Scientist: The target is a LytTR family transcriptional regulator from Erysipelothrix sp.

Target sequence: MKINVIKDETMNEDEITVRVQKMTPEIQSWIEELNKTTLLGYRRGKAHHLDVNDCIFFETDDNGVYAHTHDAFYETKYKLYELESMLPSTFIRISKSGIVNMKQISALDQKLTSSRTVSFHNSPKIIYVSRKFYPLLKEKLAERSF

Starting minibinder: VSEEELRNIRYAMRVNADEIIHNRQKAAFMRREAEESGDDEDRARYRFYARQHAVYKAKQRQFRREYRRLRR

In silico complex, binder last:
């Protein structure tokens, strides 16, 4: 496999573009490994290495910041602002206490006088979205539909 | 009744039990935050988590009824 690197100063600072003749399973796996981010989560006194792509959202309470998967939650040692800087661009702030993985969202719900919420595939979990952050979330989700 | 169906219900009940605990604790936290801030957004968050806590509790009762039915 031959690799050519082309510098392009017009790109976003943390952006890499990969040009291929065709997408193969091997190239797809290589790209996925390059984007892999892990963090330590604690549950019942045990440490777990979490792939952030398996996390559906992060949320704070007075005990700390929790990473949620589709069926569990784990305590982390990070602050939300630290997570914002280290998480992939598929994660977006949705309130002063929450960050969601847009790839994991199954539905965005807003009833007339009720809360704005996000639902996830294969999980009973839902999370609140604040008025301040809802328009941006809705816009970003619409962009992925196209 | 199969062992797989009973296993699926037990799994769902375990996941749901975590949600009951989480939403109860979050509702209590948001209640204190709303009282301190007086902010309508914080009151809305409290009401959301309180509602979710009740939903998950009701769902757990439903799972327990289904588990009993399947076990016979």
């Amino acid at each position: 496999m031959k690799i050519n690197v082309i510098k392009d100063e017009t790109m976003n600072e943390d952006e890499i573009t990969v040009r291929v003749q065709k997408m193969t399973p091997e190239i797809q796996s290589w790209i996925e490994e390059l984007n892999k981010t892990t963090l330590l989560g604690y549950r019942r006194g045990k440490a777990h290495h979490l792939d952030v792509n398996d996390c559906i959202f992060f949320e704070t309470d007075d005990n700390g910041v929790y990473a949620h998967t589709h069926d569990a939650f784990y305590e982390t040692k990070y602050k939300l602002y630290e997570l914002e800087s280290m998480l992939p661009s598929t994660f977006i702030r949705i309130s002063k206490s929450g960050i969601v993985n847009m790839k994991q969202i199954s539905a965005l719900d807003q009833k007339l006088t009720s809360s704005r919420t996000v639902s996830f595939h294969n999980s009973p979990k839902i999370i609140y979205v604040s008025r301040k952050f809802y328009p941006l979330l809705k816009e970003k989700l619409a962009e992925r539909s196209f | 009744v199969s062992e797989e169906e009973l296993r699926n219900i037990r799994y769902a009940m375990r996941v749901n039990a975590d949600e009951i605990i989480h939403n109860r604790q979050k509702a209590a936290f948001m209640r204190r935050e709303a009282e301190e801030s007086g902010d309508d957004e914080d009151r809305a968050r409290y009401r959301f988590y309180a509602r979710q806590h009740a939903v998950y509790k009701a769902k757990q009762r439903q799972f327990r009824r289904e588990y009993r039915r399947l076990r016979r």

Colleague: All the structures and binding outcomes here come from computation, and none is a measurement.

Scientist: True or false: relative to the starting design, A44L/Y49K is predicted to favor binding.

Colleague: False; it is predicted to disfavor binding strongly. On binder helix 2, Leu44 packs against target Tyr128, which alanine only grazed. Lys49 replaces tyrosine's packing and hydrogen bond to target Glu59 with a salt bridge. Meanwhile binder Tyr11 loses target Asp71. The new contacts evidently don't compensate, though neither edit can be blamed alone.

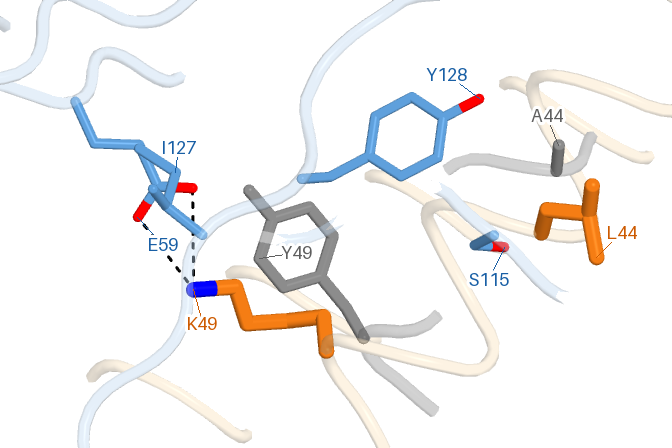
Y49K and A44L near target Glu59 and Tyr128, with old side chains gray, new ones orange and target residues blue. The close-ups each come from a single predicted structure, whose polar contacts are dashed; a bond that most other predictions lack is treated as absent in the text.

Scientist: Is Y11F/R45Y deleterious to binding?

Colleague: No, it is predicted to be neutral, so we keep the starting design. On helix 1, Phe11 still rests against target Asp71 but lacks the hydroxyl that bonded to it. On helix 2, Tyr45 keeps arginine's packing on target Tyr128, hydrogen bonds to Ser95 instead of Ser97, and reaches Ser130.

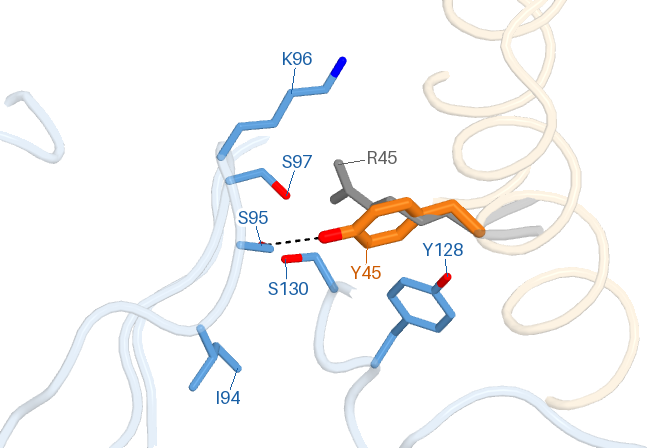
R45Y with target Ser95, Ser97, Tyr128 and Ser130.

Scientist: Does D42Y cost us anything?

Colleague: Yes, a great deal of predicted binding. Asp42, on helix 2, forms a salt bridge with target Lys96, and the mutant has no reliable docked structure. Tyrosine removes the charge and adds bulk; either could matter.

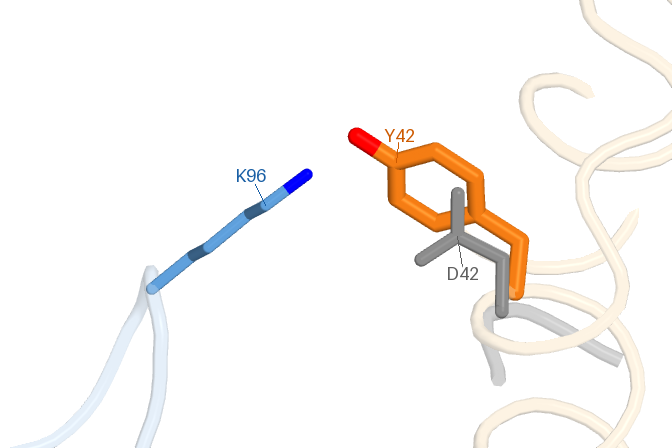
D42Y beside target Lys96.

Scientist: Any binding penalty from F48Y?

Colleague: Yes, a large predicted penalty. Phe48, on helix 2, lies against target Thr117, Ile126, Ile127 and Tyr128. With tyrosine, the binder can't be placed with confidence. That largely nonpolar patch may have no room or partner for a hydroxyl.

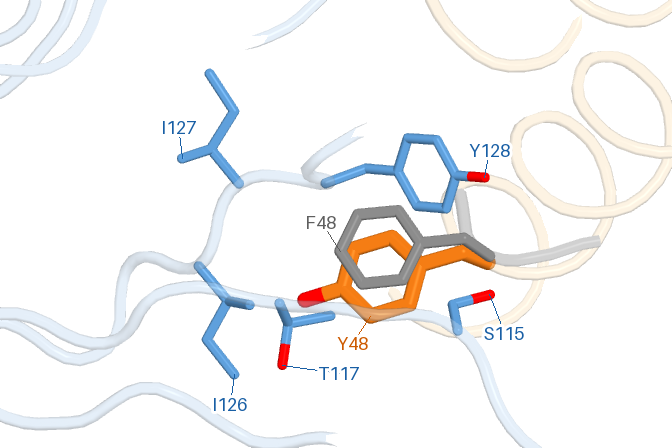
F48Y against target Thr117, Ile126, Ile127 and Tyr128.

Scientist: Is the D18W/F48Y mutant a stronger binder than the working design?

Colleague: No, it is predicted to be much weaker, with no dependable binding mode. Tryptophan can't reproduce the salt bridge from Asp18, on helix 1, to target Arg43. But F48Y is already damaging alone, so we learn little about position 18.

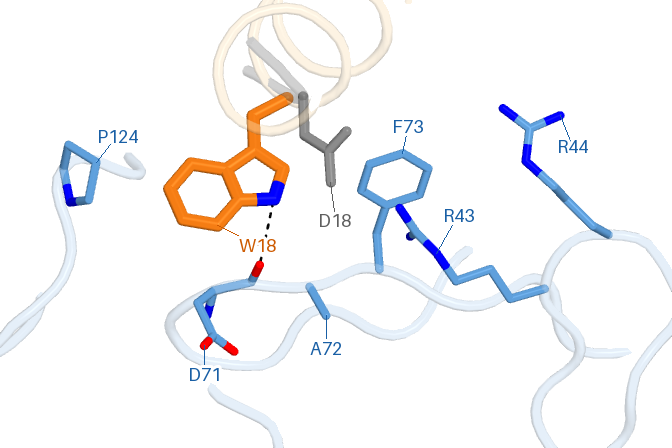
D18W near target Arg43 and Phe73.

Scientist: Does F48H/R51Y reduce the binder's affinity?

Colleague: Yes, predicted affinity falls sharply, and the docking becomes uncertain. Arg51, on helix 2, only brushes target Ser115, so I suspect the polar histidine on Phe48's nonpolar patch. The pair doesn't separate them, though.

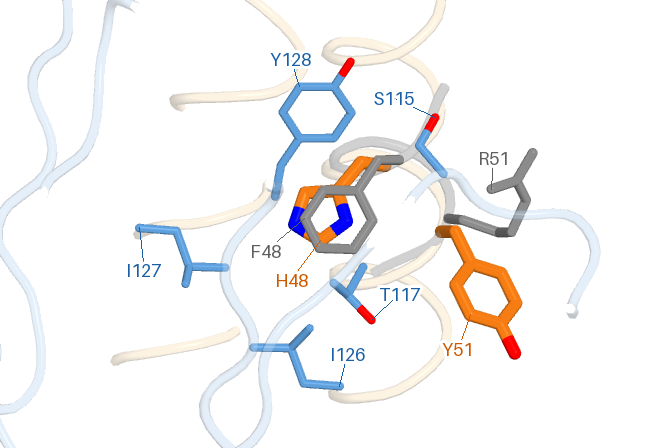
F48H and R51Y near target Ser115, Thr117, Ile126 and Tyr128.

Scientist: True or false: D42E/F48L would favor binding.

Colleague: False; predicted binding is about the same, and neither edit is kept. Leu48 still covers target Thr117, Ile126 and Tyr128, suggesting that a nonaromatic hydrophobe can serve. The binder shifts, and its Val15 moves from target Asp71 to Ala72. Glu42 holds no lasting contact, so the bridge to target Lys96 seems dispensable here, making bulk the likelier trouble with Tyr42.

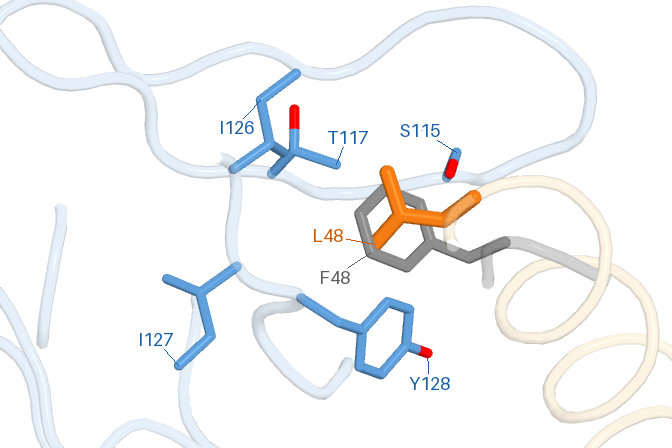
F48L against target Thr117, Ile126 and Tyr128.

Scientist: Is K26R deleterious?

Colleague: No, it is predicted to be neutral, and it isn't adopted. On helix 1, arginine preserves lysine's salt bridge to target Glu59 and hydrogen bond to the Thr60 backbone. An added hydrogen bond to target Ser97 brings no evident benefit.

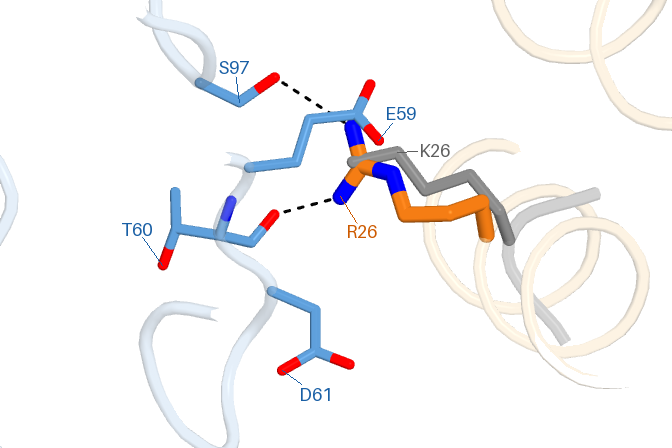
K26R with target Glu59, Thr60 and Ser97.

Scientist: Does F29N/A44G cost us anything?

Colleague: Yes, predicted binding is lost. Phe29, on helix 1, covers target Asp61 and Asp62, whereas asparagine hardly reaches Asp62. Gly44 gains a backbone hydrogen bond to target Ser115, but glycine tends to destabilize helices. Lost packing or a looser helix could be responsible.

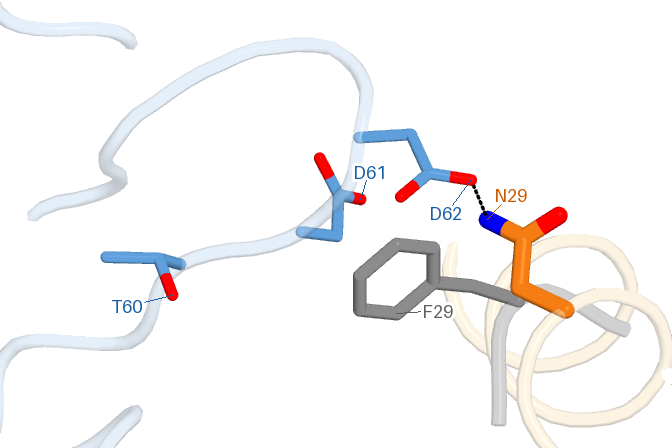
F29N near target Asp61 and Asp62.

Scientist: Any penalty from H22Q?

Colleague: None; it's a predicted bonus, and this becomes the working design. On helix 1, His22 hydrogen bonds to target Glu59 and packs on His68 and Phe73. Gln22 keeps that packing, adds Tyr66, and bonds to His68 instead. The flexible amide may fit this aromatic cluster better, even though binder Lys26 loses its bond to target Thr60 and binder Glu41 its bridge to Arg131.

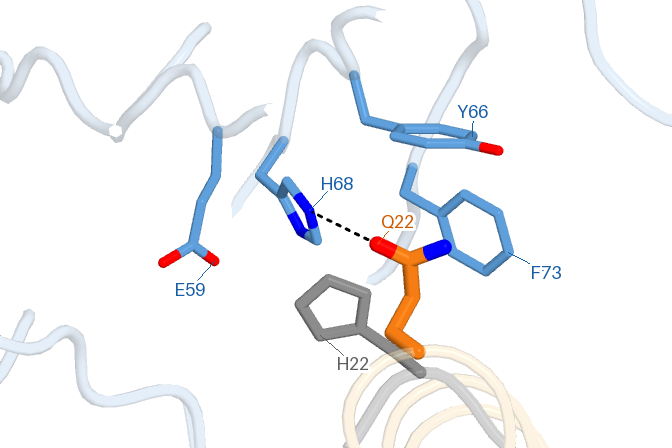
H22Q among target Glu59, Tyr66, His68 and Phe73.

Scientist: Is E41D a stronger binder than this working design?

Colleague: No, it is predicted to be equivalent, so Glu41 stays on helix 2. The shorter aspartate retains target Tyr128 but loses Ser130 and the Arg131 backbone. A new salt bridge from binder Asp39 to target Lys96 may offset that.

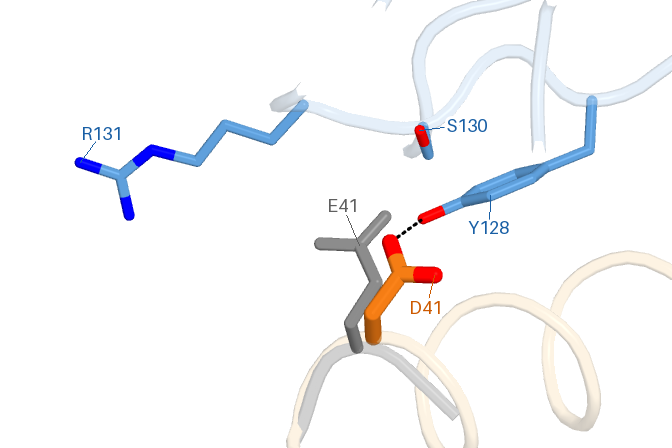
E41D with target Tyr128, Ser130 and Arg131.

Scientist: Does E33K/E41R reduce affinity?

Colleague: Yes, the predicted drop is large, and no convincing complex emerges. Glu33, on helix 1, sits at the edge of target Lys96, while Glu41 bonds to target Tyr128 and the Arg131 backbone. Reversing both charges near basic residues plausibly causes repulsion, though their shares are unknown.

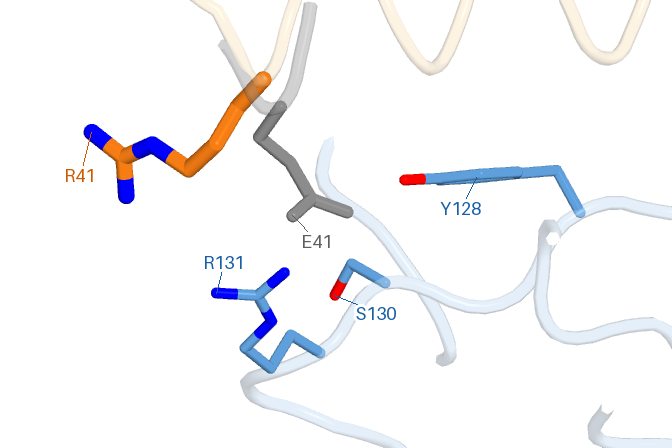
E41R laid onto the earlier design's pose, near target Tyr128, Ser130 and Arg131.

Scientist: True or false: D42E/F48Q would favor binding.

Colleague: False; it is predicted to disfavor binding heavily, leaving no trustworthy docking. D42E was tolerated alongside Leu48, albeit before H22Q. That points toward Gln48, a polar amide where phenylalanine covered the target's isoleucines.

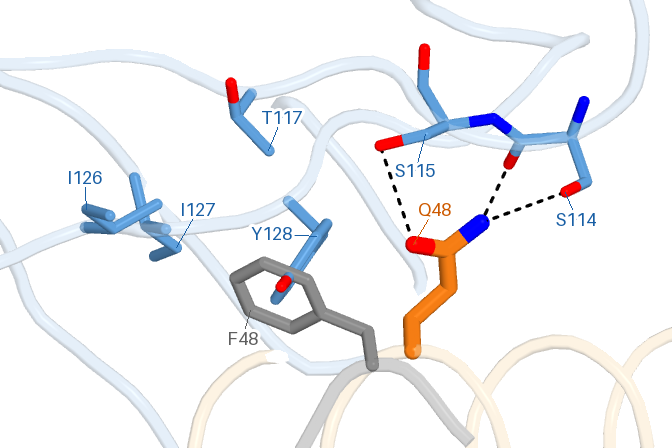
F48Q near target Thr117, Ile126, Ile127 and Tyr128.

Scientist: Is R45K deleterious?

Colleague: Yes, it is predicted to be deleterious. Lysine keeps the hydrogen bond to target Ser97 and the contact with Tyr128, but no longer packs on Lys96. Binder Tyr49 also loses target Tyr128. Since tyrosine was tolerated at 45 alongside Y11F, a broad, flat group may matter more than positive charge.

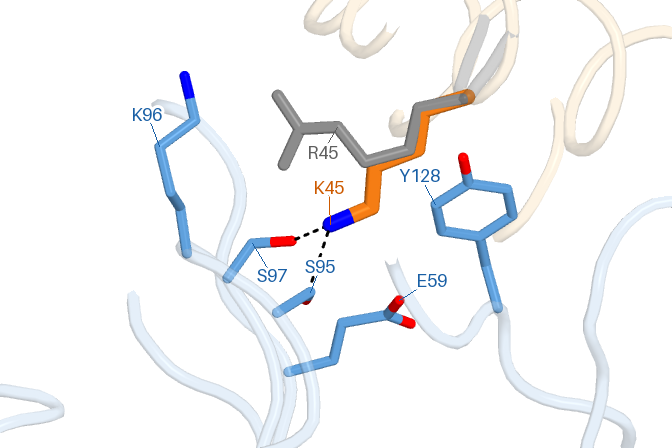
R45K with target Lys96, Ser97 and Tyr128.

Scientist: Does Y11R/Q22V cost us anything?

Colleague: Yes, it loses predicted binding. Arg11 fails to hold target Asp71 as tyrosine did, despite their opposite charges. Val22 still touches target His68 and Phe73 but gives up Tyr66 and the hydrogen bond to His68. Both losses may contribute.

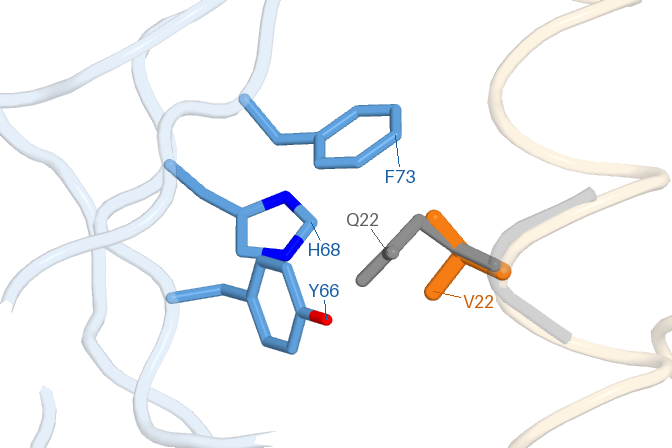
Q22V near target Tyr66, His68 and Phe73.

Scientist: Any penalty from K26H/A28R?

Colleague: None; predicted binding improves, and both edits join H22Q in the working design. Lys26 was by now only packing on target Glu59. His26 hydrogen bonds to Glu59 and Asp61 and packs against both, plus Tyr66. Binder Gln25 also gains target Asp61 and Asn63. Position 28, likewise on helix 1, makes no stable contact before or after. Histidine bridging two acids is the likelier explanation, but it isn't tested alone.

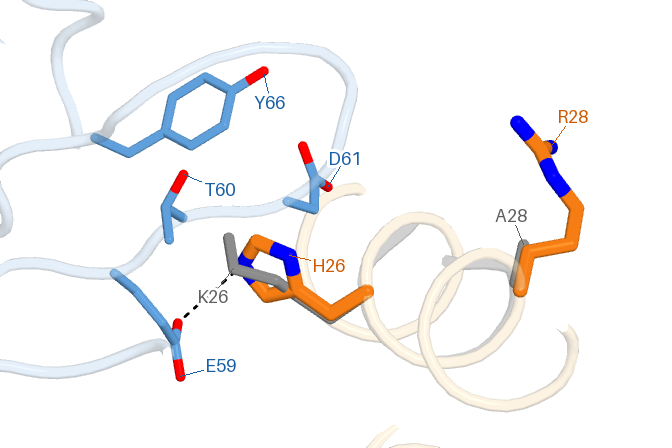
K26H and A28R with target Glu59, Asp61 and Tyr66.

Scientist: Is V15R/F48I a stronger binder?

Colleague: No, it is predicted to be far weaker. On helix 1, Val15 packs on target Asp71 and Pro124. Arg15 bridges to Asp71 but loses Pro124 and approaches the like charge of target Arg43, while binder Tyr11 loses Asp71. Ile48 misses target Ile127 and Tyr128; leucine kept the latter, so shape may matter as well as hydrophobicity. Either edit could dominate.

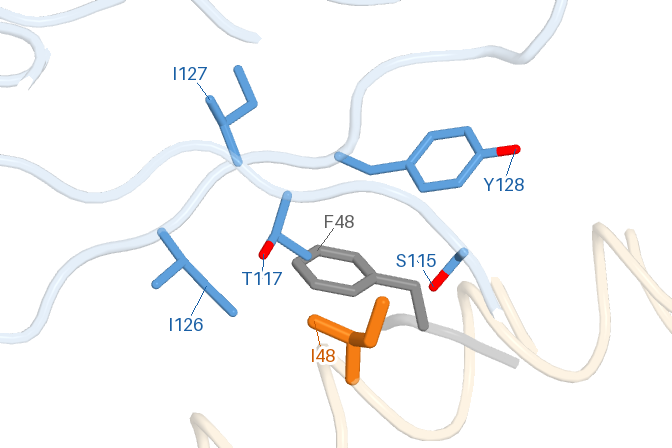
F48I with target Thr117, Ile126, Ile127 and Tyr128.

Scientist: Does F29H/E33W reduce affinity?

Colleague: Yes, it lowers predicted affinity. His29 keeps phenylalanine's packing on target Asp61 and Asp62 and adds hydrogen bonds, and Trp33 engages the same loop, which glutamate didn't. However, binder Arg45 loses its bond to target Ser97, and binder Tyr49 leaves Tyr128. Those helix 2 losses may outweigh the gains, but the contacts don't settle it.

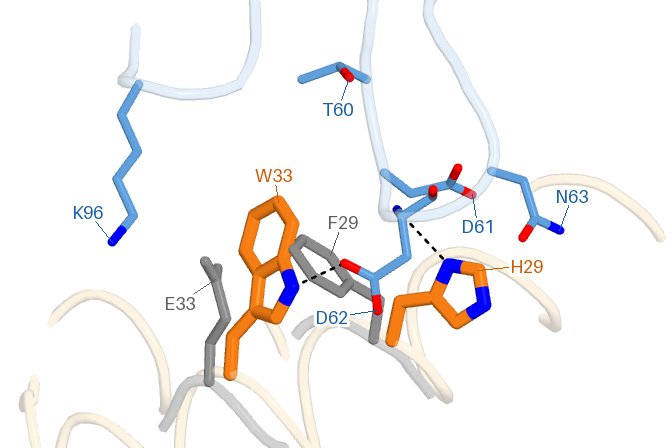
F29H and E33W near target Asp61, Asp62, Asn63 and Lys96.

Scientist: True or false: D18L/Y56F would favor binding.

Colleague: False; predicted binding is far worse, with no credible bound arrangement. Leucine can't make Asp18's salt bridge to target Arg43. On helix 2, phenylalanine lacks the hydroxyl linking Tyr56 to the backbone of target Pro124. Two polar anchors go together, so neither loss is isolated.

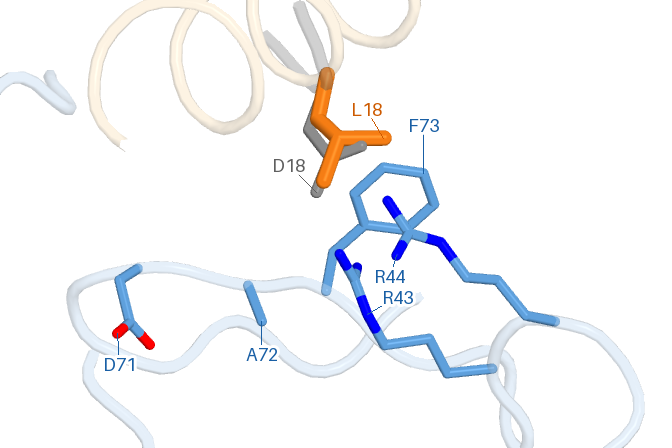
D18L laid onto the earlier design's pose, near target Arg43 and Phe73.

Scientist: Which design comes out best overall?

Colleague: The one carrying H22Q/K26H/A28R, which has a confidently modelled interface and is predicted to bind far better than the start.

Final sequence: VSEEELRNIRYAMRVNADEIIQNRQHARFMRREAEESGDDEDRARYRFYARQHAVYKAKQRQFRREYRRLRR

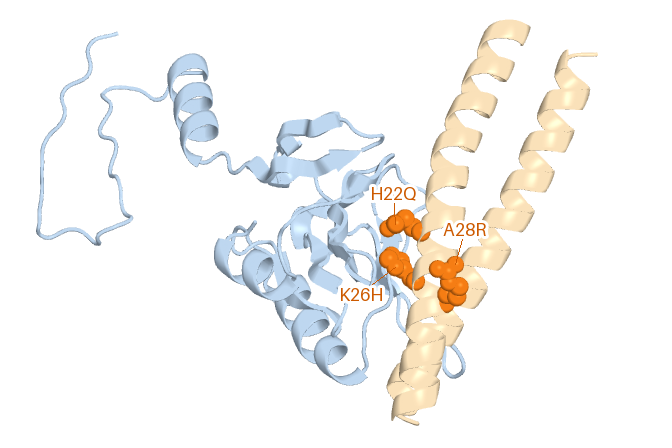
The whole final complex, with the target pale blue, the binder pale orange and side chains that differ from the start as orange spheres.

Scientist: What does this target want from a binder?

Colleague: On binder helix 1, the predictions favor Gln22 against target Tyr66, His68 and Phe73, and probably His26 between target Glu59 and Asp61. On helix 2, they favor Phe48 on the target patch from Thr117 to Ile126, Ile127 and Tyr128, with leucine a possible substitute. Nearby, they favor an acid at binder position 41 and arginine over lysine at 45.

Paired edits give weaker support for keeping the binder's aromatic at 11, Val15, Asp18, Phe29, Tyr49 and Tyr56. The predictions argue against polar groups at 48, even one hydroxyl, against tyrosine at 42, and against making both 33 and 41 positive. Extra hydrogen bonds or salt bridges don't guarantee a predicted gain, especially when existing contacts slip.